The target is FliS, a flagellar secretion chaperone from Actinomycetota. Its site is a broad, mostly helical surface of mixed hydrophobic and charged residues, met here by an 84-residue minibinder with four helices. All structures and binding effects below are calculated, not measured.

Target sequence: MSSPHLRDRYLQDSINTASPAKLLLMLYDRLILDLMQGEEAMRAEERELAHDKITHAQEIVMELRISLDVEAWSGAPGLANLYGYLLTELIGANIARDPQRVAVCRGLIEPLRDSWREAAAAAVGE

Starting binder: QELSPAEQARKDMEEVSRIIRAAAAKAAAASGISLDDDEFNYDYDDFMYDEEKGEEFDELLMEQARRSRGAGGPFTQLMNQLLQ

Predicted starting complex, target first:
Amino acid sequence: MSSPHLRDRYLQDSINTASPAKLLLMLYDRLILDLMQGEEAMRAEERELAHDKITHAQEIVMELRISLDVEAWSGAPGLANLYGYLLTELIGANIARDPQRVAVCRGLIEPLRDSWREAAAAAVGE
Amino acid sequence: QELSPAEQARKDMEEVSRIIRAAAAKAAAASGISLDDDEFNYDYDDFMYDEEKGEEFDELLMEQARRSRGAGGPFTQLMNQLLQ
Repeated sequence: MSSPHLRDRYLQDSINTASPAKLLLMLYDRLILDLMQGEEAMRAEERELAHDKITHAQEIVMELRISLDVEAWSGAPGLANLYGYLLTELIGANIARDPQRVAVCRGLIEPLRDSWREAAAAAVGE
Repeated sequence: QELSPAEQARKDMEEVSRIIRAAAAKAAAASGISLDDDEFNYDYDDFMYDEEKGEEFDELLMEQARRSRGAGGPFTQLMNQLLQ
């Protein structure tokens, strides 16, 4: 028997059929949420929650990095470098329990998410 | 003389963002599409407002991302669409 929260079948179908652009935005939006919640948890001194959110954010960044072909388009090398920086910085911020370093990482990701949203809108026209 | 890691990261972010937005603007101009297309707007809060739903959403999301690696990944697929 599926768990009760799996009754969101429509959410599952939406992810399974997501276009490349939608999948990318979902990953970025989840990453931003993790960073926001991790920062908030750090400021509230909720150590376990903070660690959980920042670790999950690291997983997303790793997946984004793995998905990136650094030779496929002119922005890919810079983006790969940025993802490497984020992984290192999030590890350090988590150890130091430094919410400002998390906020800085979020400030790097949010403009990229906005740019990908513009790209997604341009691609939707078929 | 050399950029710090943080300064380099910001420079990388700005350069990548400029490249993405330029590709998007070129694609939009060529097709006549408005970048304000409501069809792509999804309700983010329905997926992410509850931590338990967030964990389920994450499992499905990460599985789909891994499946997409075999098609060159979402970055390559999207940029190919824009740059063609």

Each step mutates the working design, the best binder so far, which changes only when a variant outranks it.

## Step 1: helices 1 and 3

Problem: What does Ala24Met+Leu61Ile do?

Solution: Predicted affinity falls. Met24 trades alanine's contact with target Glu118 for Trp116 and Ala120. Ile61 keeps target Met26 and Leu27 and adds Ile15. Extra bulk or branching may fit poorly despite the new contacts.

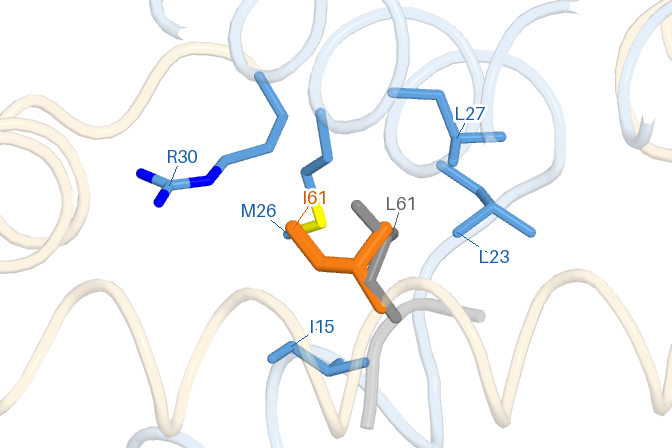
Leu61Ile near target Ile15, Met26 and Leu27, with the old side chain gray, the new orange and target residues blue. Each close-up shows one of several predicted models, with close polar atoms joined by dashes; some don't hold up in repeat predictions, and the text doesn't count them.

## Step 2: helix 3

Problem: Does removing a charge with Glu56Leu help?

Solution: It is predicted to be neutral. Glu56 sits near the like-charged target Asp8, whereas leucine rests against Asp8 and Leu11. The apparent relief of repulsion brings no advantage.

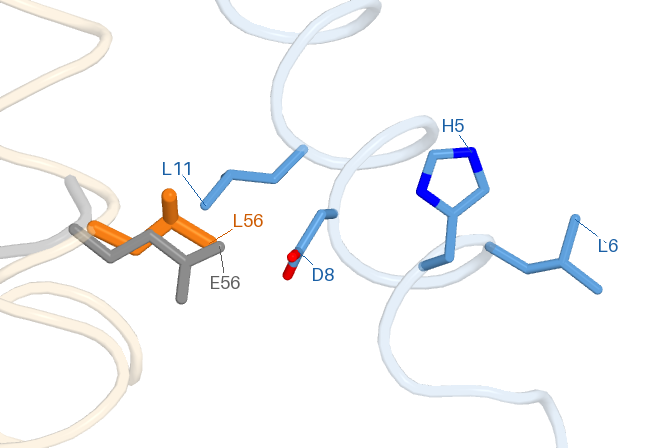
Glu56Leu beside target Asp8 and Leu11.

## Step 3: loop and helix 3

Problem: How does Glu39Arg+Glu56Leu fare?

Solution: Computed binding holds level. Leu56 again meets target Asp8 and Leu11. Binder position 39 makes no lasting contact with either charge, which may explain its indifference.

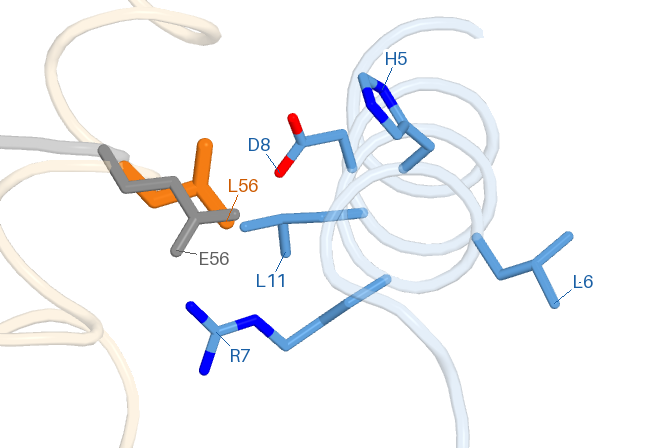
Glu56Leu near target Arg7, Asp8 and Leu11.

## Step 4: two acids in helix 3

Problem: What follows from Glu55Leu+Asp58Tyr?

Solution: Predicted affinity rises, and both mutations enter the working design. Asp58 engages only target His56. Tyr58 lies against target Arg30, His56 and Ile60, hydrogen bonding to Glu59 and the His56 backbone. Position 55 only grazes the target either way, so tyrosine's ring and hydroxyl are the likelier cause, though neither mutation is tested alone.

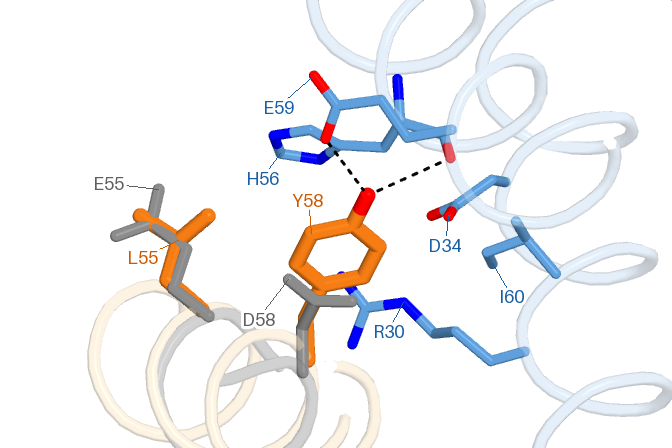
Glu55Leu+Asp58Tyr with target Arg30, His56, Glu59 and Ile60.

## Step 5: opposite charges in helix 3

Problem: Does Glu56Leu+Arg66Ala matter?

Solution: The calculation has no preference. Leu56 contacts the target as before, while Ala66 gives up arginine's salt bridge to target Glu63, suggesting that this bridge is dispensable.

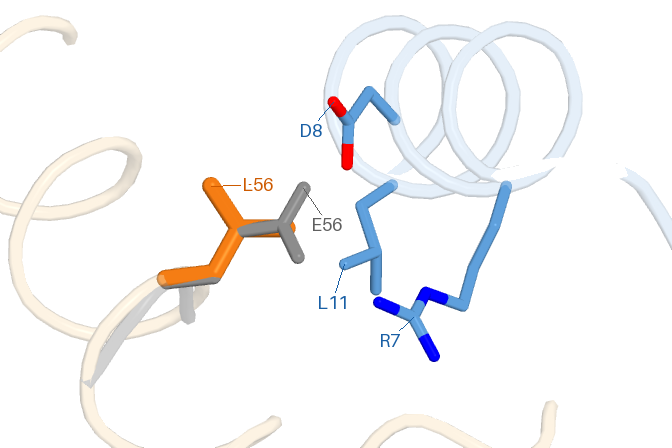
Glu56Leu alongside target Arg7, Asp8 and Leu11.

## Step 6: two isoleucines

Problem: What about Ile20Thr+Ile33Asn, in helix 1 and the following loop?

Solution: Computed binding goes down. Thr20 retains target Ser115 and Trp116 but loses Trp73, and Asn33 loosens the contact with target Gly125. A smaller, polar residue probably covers the tryptophans less well.

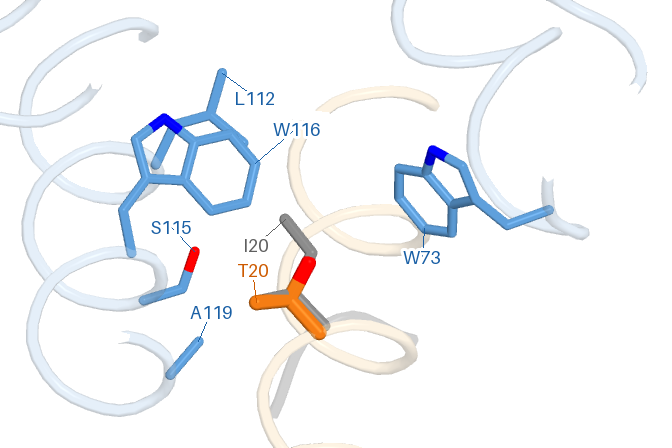
Ile20Thr among target Trp73, Ser115 and Trp116.

## Step 7: helices 1 and 3

Problem: How does Arg21Tyr+Leu61Ser compare?

Solution: It is predicted to be deleterious. Tyr21 keeps target Glu118 but loses arginine's hydrogen bond to Ser115. Leu61 nestles against target Met26, Leu27 and Arg30, whereas serine hardly reaches the surface, plausibly leaving a hydrophobic patch unfilled.

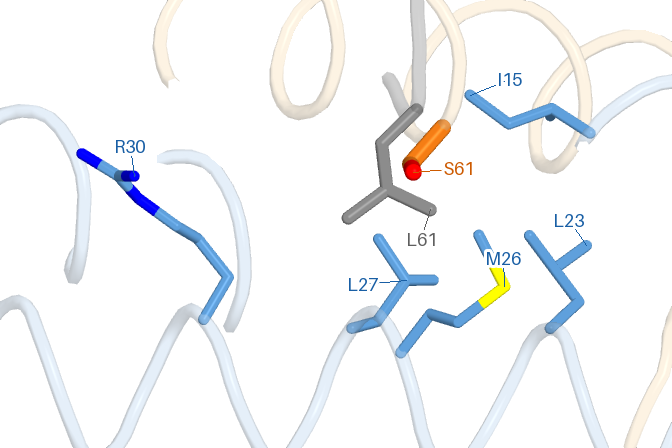
Leu61Ser facing target Met26, Leu27 and Arg30.

## Step 8: helix 1

Problem: Which way does Arg10His+Ala24Ile move the prediction?

Solution: The calculation disfavors it. His10 largely loses arginine's contact with target Leu108. Ile24, like methionine earlier, exchanges target Glu118 for Trp116, hinting that bulk here disturbs how the helix sits.

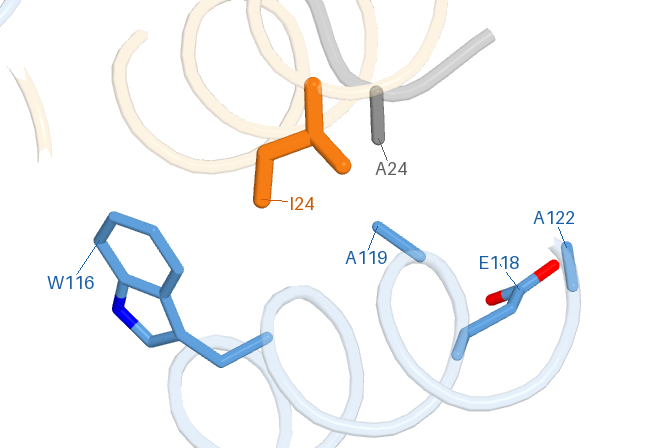
Ala24Ile near target Trp116, Glu118 and Ala119.

## Step 9: helices 1 and 4

Problem: What happens with Ile20Ala+Met79Ile?

Solution: Predicted affinity falls. Ala20 loses target Ser115 and Ile79 loses target Trp116, although both still meet Trp73. The replacements remain hydrophobic, so their shorter reach is a likely cause.

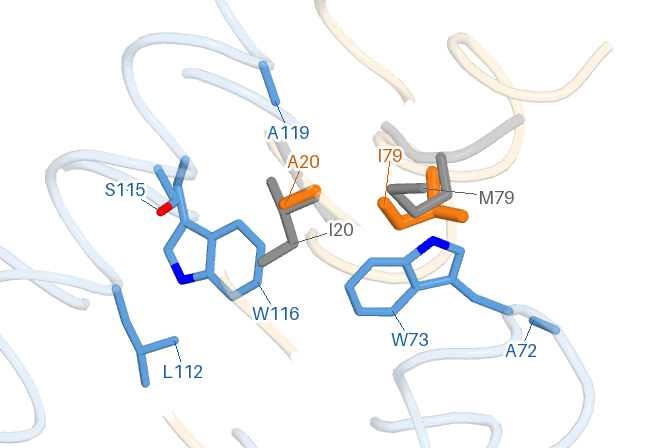
Ile20Ala+Met79Ile around target Trp73, Ser115 and Trp116.

## Step 10: helices 1 and 3

Problem: Does Met13Val+Ala65Met shift the balance?

Solution: Computed binding is about the same. Val13 preserves methionine's contacts with target Leu82, Leu108, Pro111 and Leu112. Met65 adds target Leu23 to Leu27 and Glu63, without evident reward.

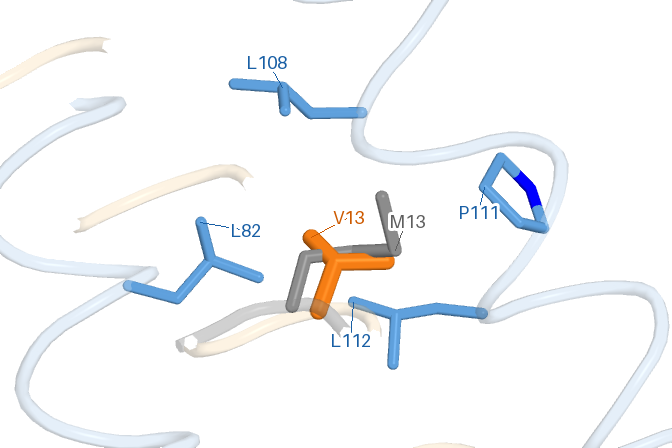
Met13Val against target Leu82, Leu108, Pro111 and Leu112.

## Step 11: two valines

Problem: What does Asp12Val+Ser17Val do in helix 1?

Solution: The pair is predicted to be neutral. Val12 settles more firmly on target Gly78, and Val17 replaces a hydrogen bond to target Ser115 with packing against Pro111, Leu112 and Ser115. Gains and losses may cancel.

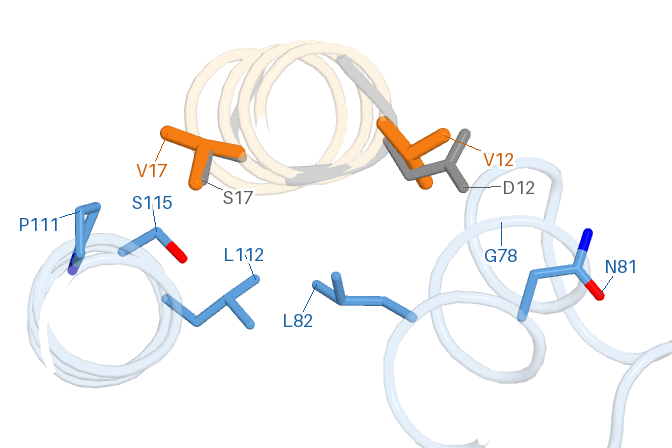
Asp12Val+Ser17Val with target Gly78, Pro111, Leu112 and Ser115.

## Step 12: helix 2

Problem: Does the larger ring of Tyr44Trp help?

Solution: Predicted affinity stays level. Tryptophan gives up tyrosine's hydrogen bond to target Asp29 but still touches it and reaches Leu33, apparently an even exchange.

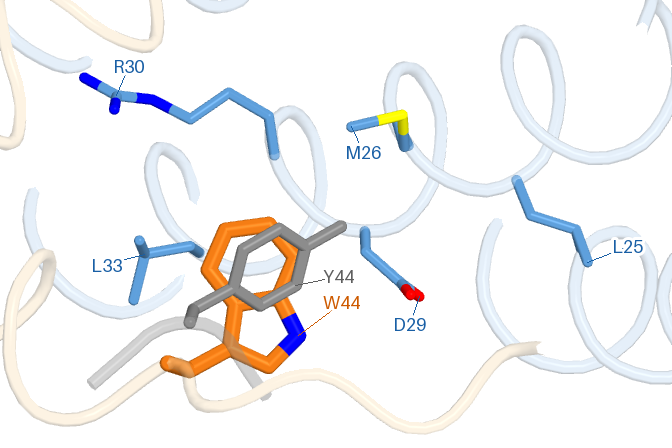
Tyr44Trp beside target Asp29 and Leu33.

## Step 13: helix 3

Problem: How does the more hydrophobic Gln64Phe+Ser68Ile fare?

Solution: It is disfavored by the calculation. Phe64 meets target Ile15, Asn16 and Leu23 just as glutamine does, and Ile68 firms up a faint contact with target Leu23. These contacts do not explain the decline.

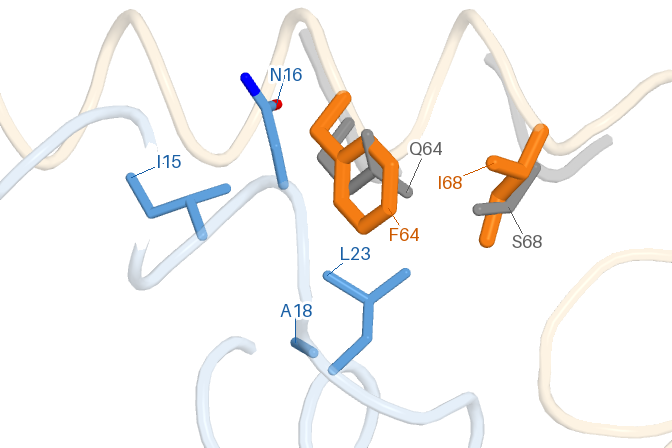
Gln64Phe+Ser68Ile near target Ile15, Asn16 and Leu23.

## Step 14: helix 4

Problem: What is the effect of Phe75Pro?

Solution: Computed binding holds steady. Proline keeps target Leu24 and Trp116 while losing Leu64, Leu68, Leu79 and Tyr83. Phenylalanine may therefore contribute less than its many neighbors suggest.

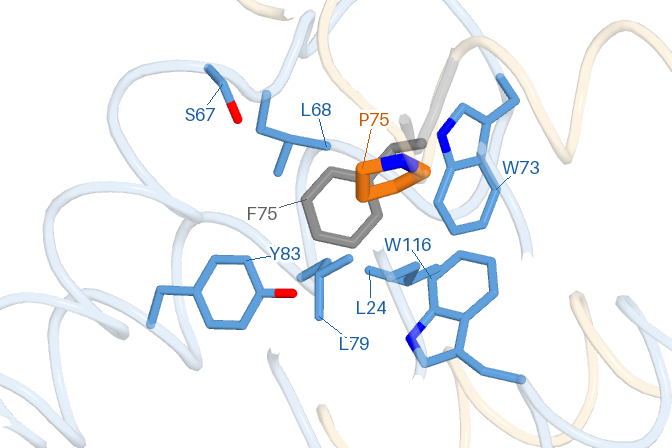
Phe75Pro among target Leu24, Leu68, Tyr83 and Trp116.

## Step 15: helix 1

Problem: Does the added polarity of Met13Gln matter?

Solution: It is predicted to be neutral. Glutamine retains target Leu82, Leu108, Pro111 and Leu112. Together with the valine variant, this suggests a tolerant position.

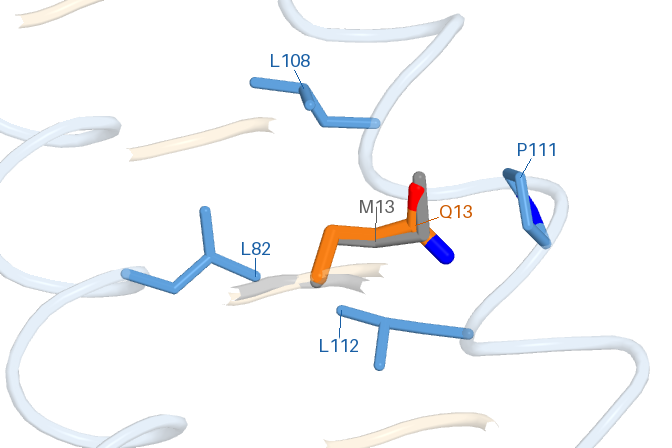
Met13Gln facing target Leu82, Leu108, Pro111 and Leu112.

## Step 16: a loop leucine

Problem: What comes of Leu35Asp?

Solution: Predicted affinity is essentially unchanged. Leucine lies on target Ala121 and Ala122, while aspartate merely brushes Ala121, so that packing seems to count for little.

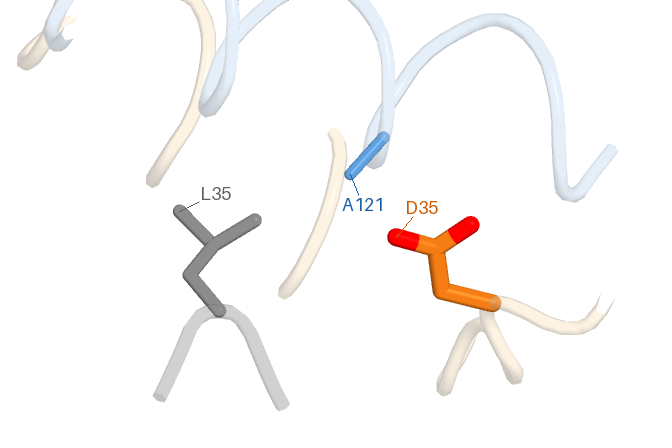
Leu35Asp near target Ala121, with the old binder overlaid on the new pose.

## Step 17: helices 1 and 4

Problem: How does Ala6Ile+Pro74Gln compare?

Solution: The calculation favors neither version. Ile6 improves on alanine's glancing contact with target Tyr85 and adds Val104. Gln74 keeps target Pro20 and Leu23 but loses Leu24, possibly offsetting that gain.

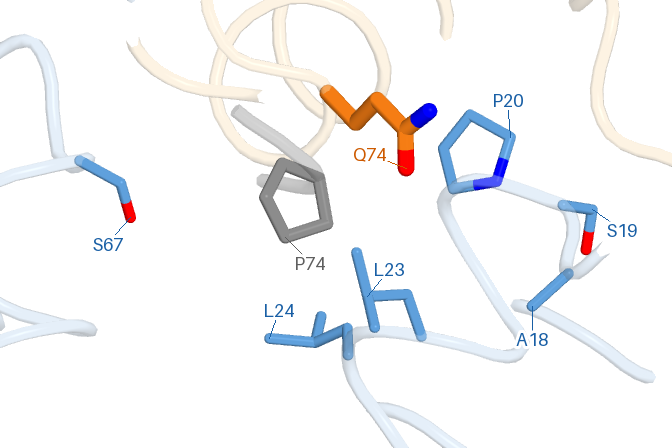
Pro74Gln beside target Pro20, Leu23 and Leu24.

## Step 18: a loop aspartate

Problem: What does Asp38Tyr do?

Solution: Computed binding goes up, and the working design adopts it. Aspartate only skims target Arg117, whereas tyrosine rests on Ala121 and Val124. This lone mutation earns the credit, probably because its ring covers nonpolar surface.

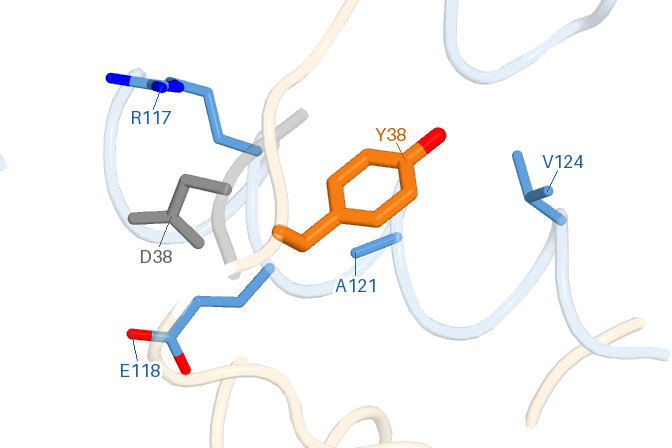
Asp38Tyr with target Arg117, Ala121 and Val124.

## Step 19: helices 2 and 4

Problem: What happens with Asp45Leu+Phe75Gln?

Solution: The pair is predicted to be beneficial and is kept. Gln75 loses target Leu79 but still fits against Leu24, Leu68, Tyr83 and Trp116, adding hydrogen bonds to Tyr83 and the Leu64 backbone. Position 45 goes from no stable contact to grazing target Asp29. Glutamine may satisfy polar groups that phenylalanine and proline cannot, though its effect is not isolated.

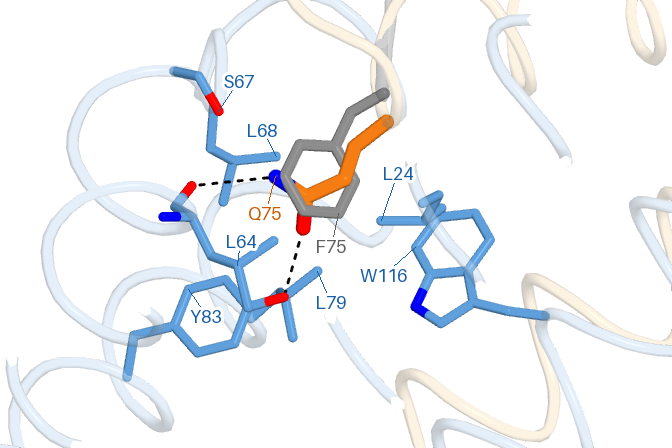
Phe75Gln among target Leu24, Leu64, Tyr83 and Trp116.

## The resulting design

The best design carries Asp38Tyr+Asp45Leu+Glu55Leu+Asp58Tyr+Phe75Gln, and its predicted binding is far better than that of the start.

Final binder: QELSPAEQARKDMEEVSRIIRAAAAKAAAASGISLDDYEFNYDYLDFMYDEEKGLEFYELLMEQARRSRGAGGPQTQLMNQLLQ

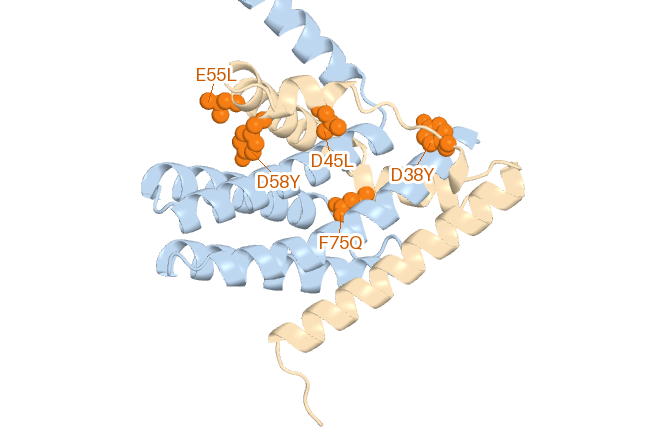
The whole complex, with the target pale blue, the binder pale orange and side chains differing from the start as orange spheres.

The predictions favor a binder that combines well-fitted hydrophobic packing with polar groups that reach hydrogen-bond partners. They prefer tyrosine at binder position 38, over target Ala121 and Val124. On the evidence of paired mutations, they also prefer tyrosine at 58, by target His56 and Glu59, and glutamine at 75, by target Leu64 and Tyr83.

They favor keeping binder Ile20 and Met79 against the target's tryptophans, a small Ala24, and Leu61 against target Met26 and Leu27. Binder positions 13, 35, 44 and 56 tolerate the replacements tried. The changes to avoid, each seen only in disfavored pairs, are shrinking 20, shortening 79, enlarging 24, replacing Leu61, Arg10 or Arg21, and making both 64 and 68 large and hydrophobic.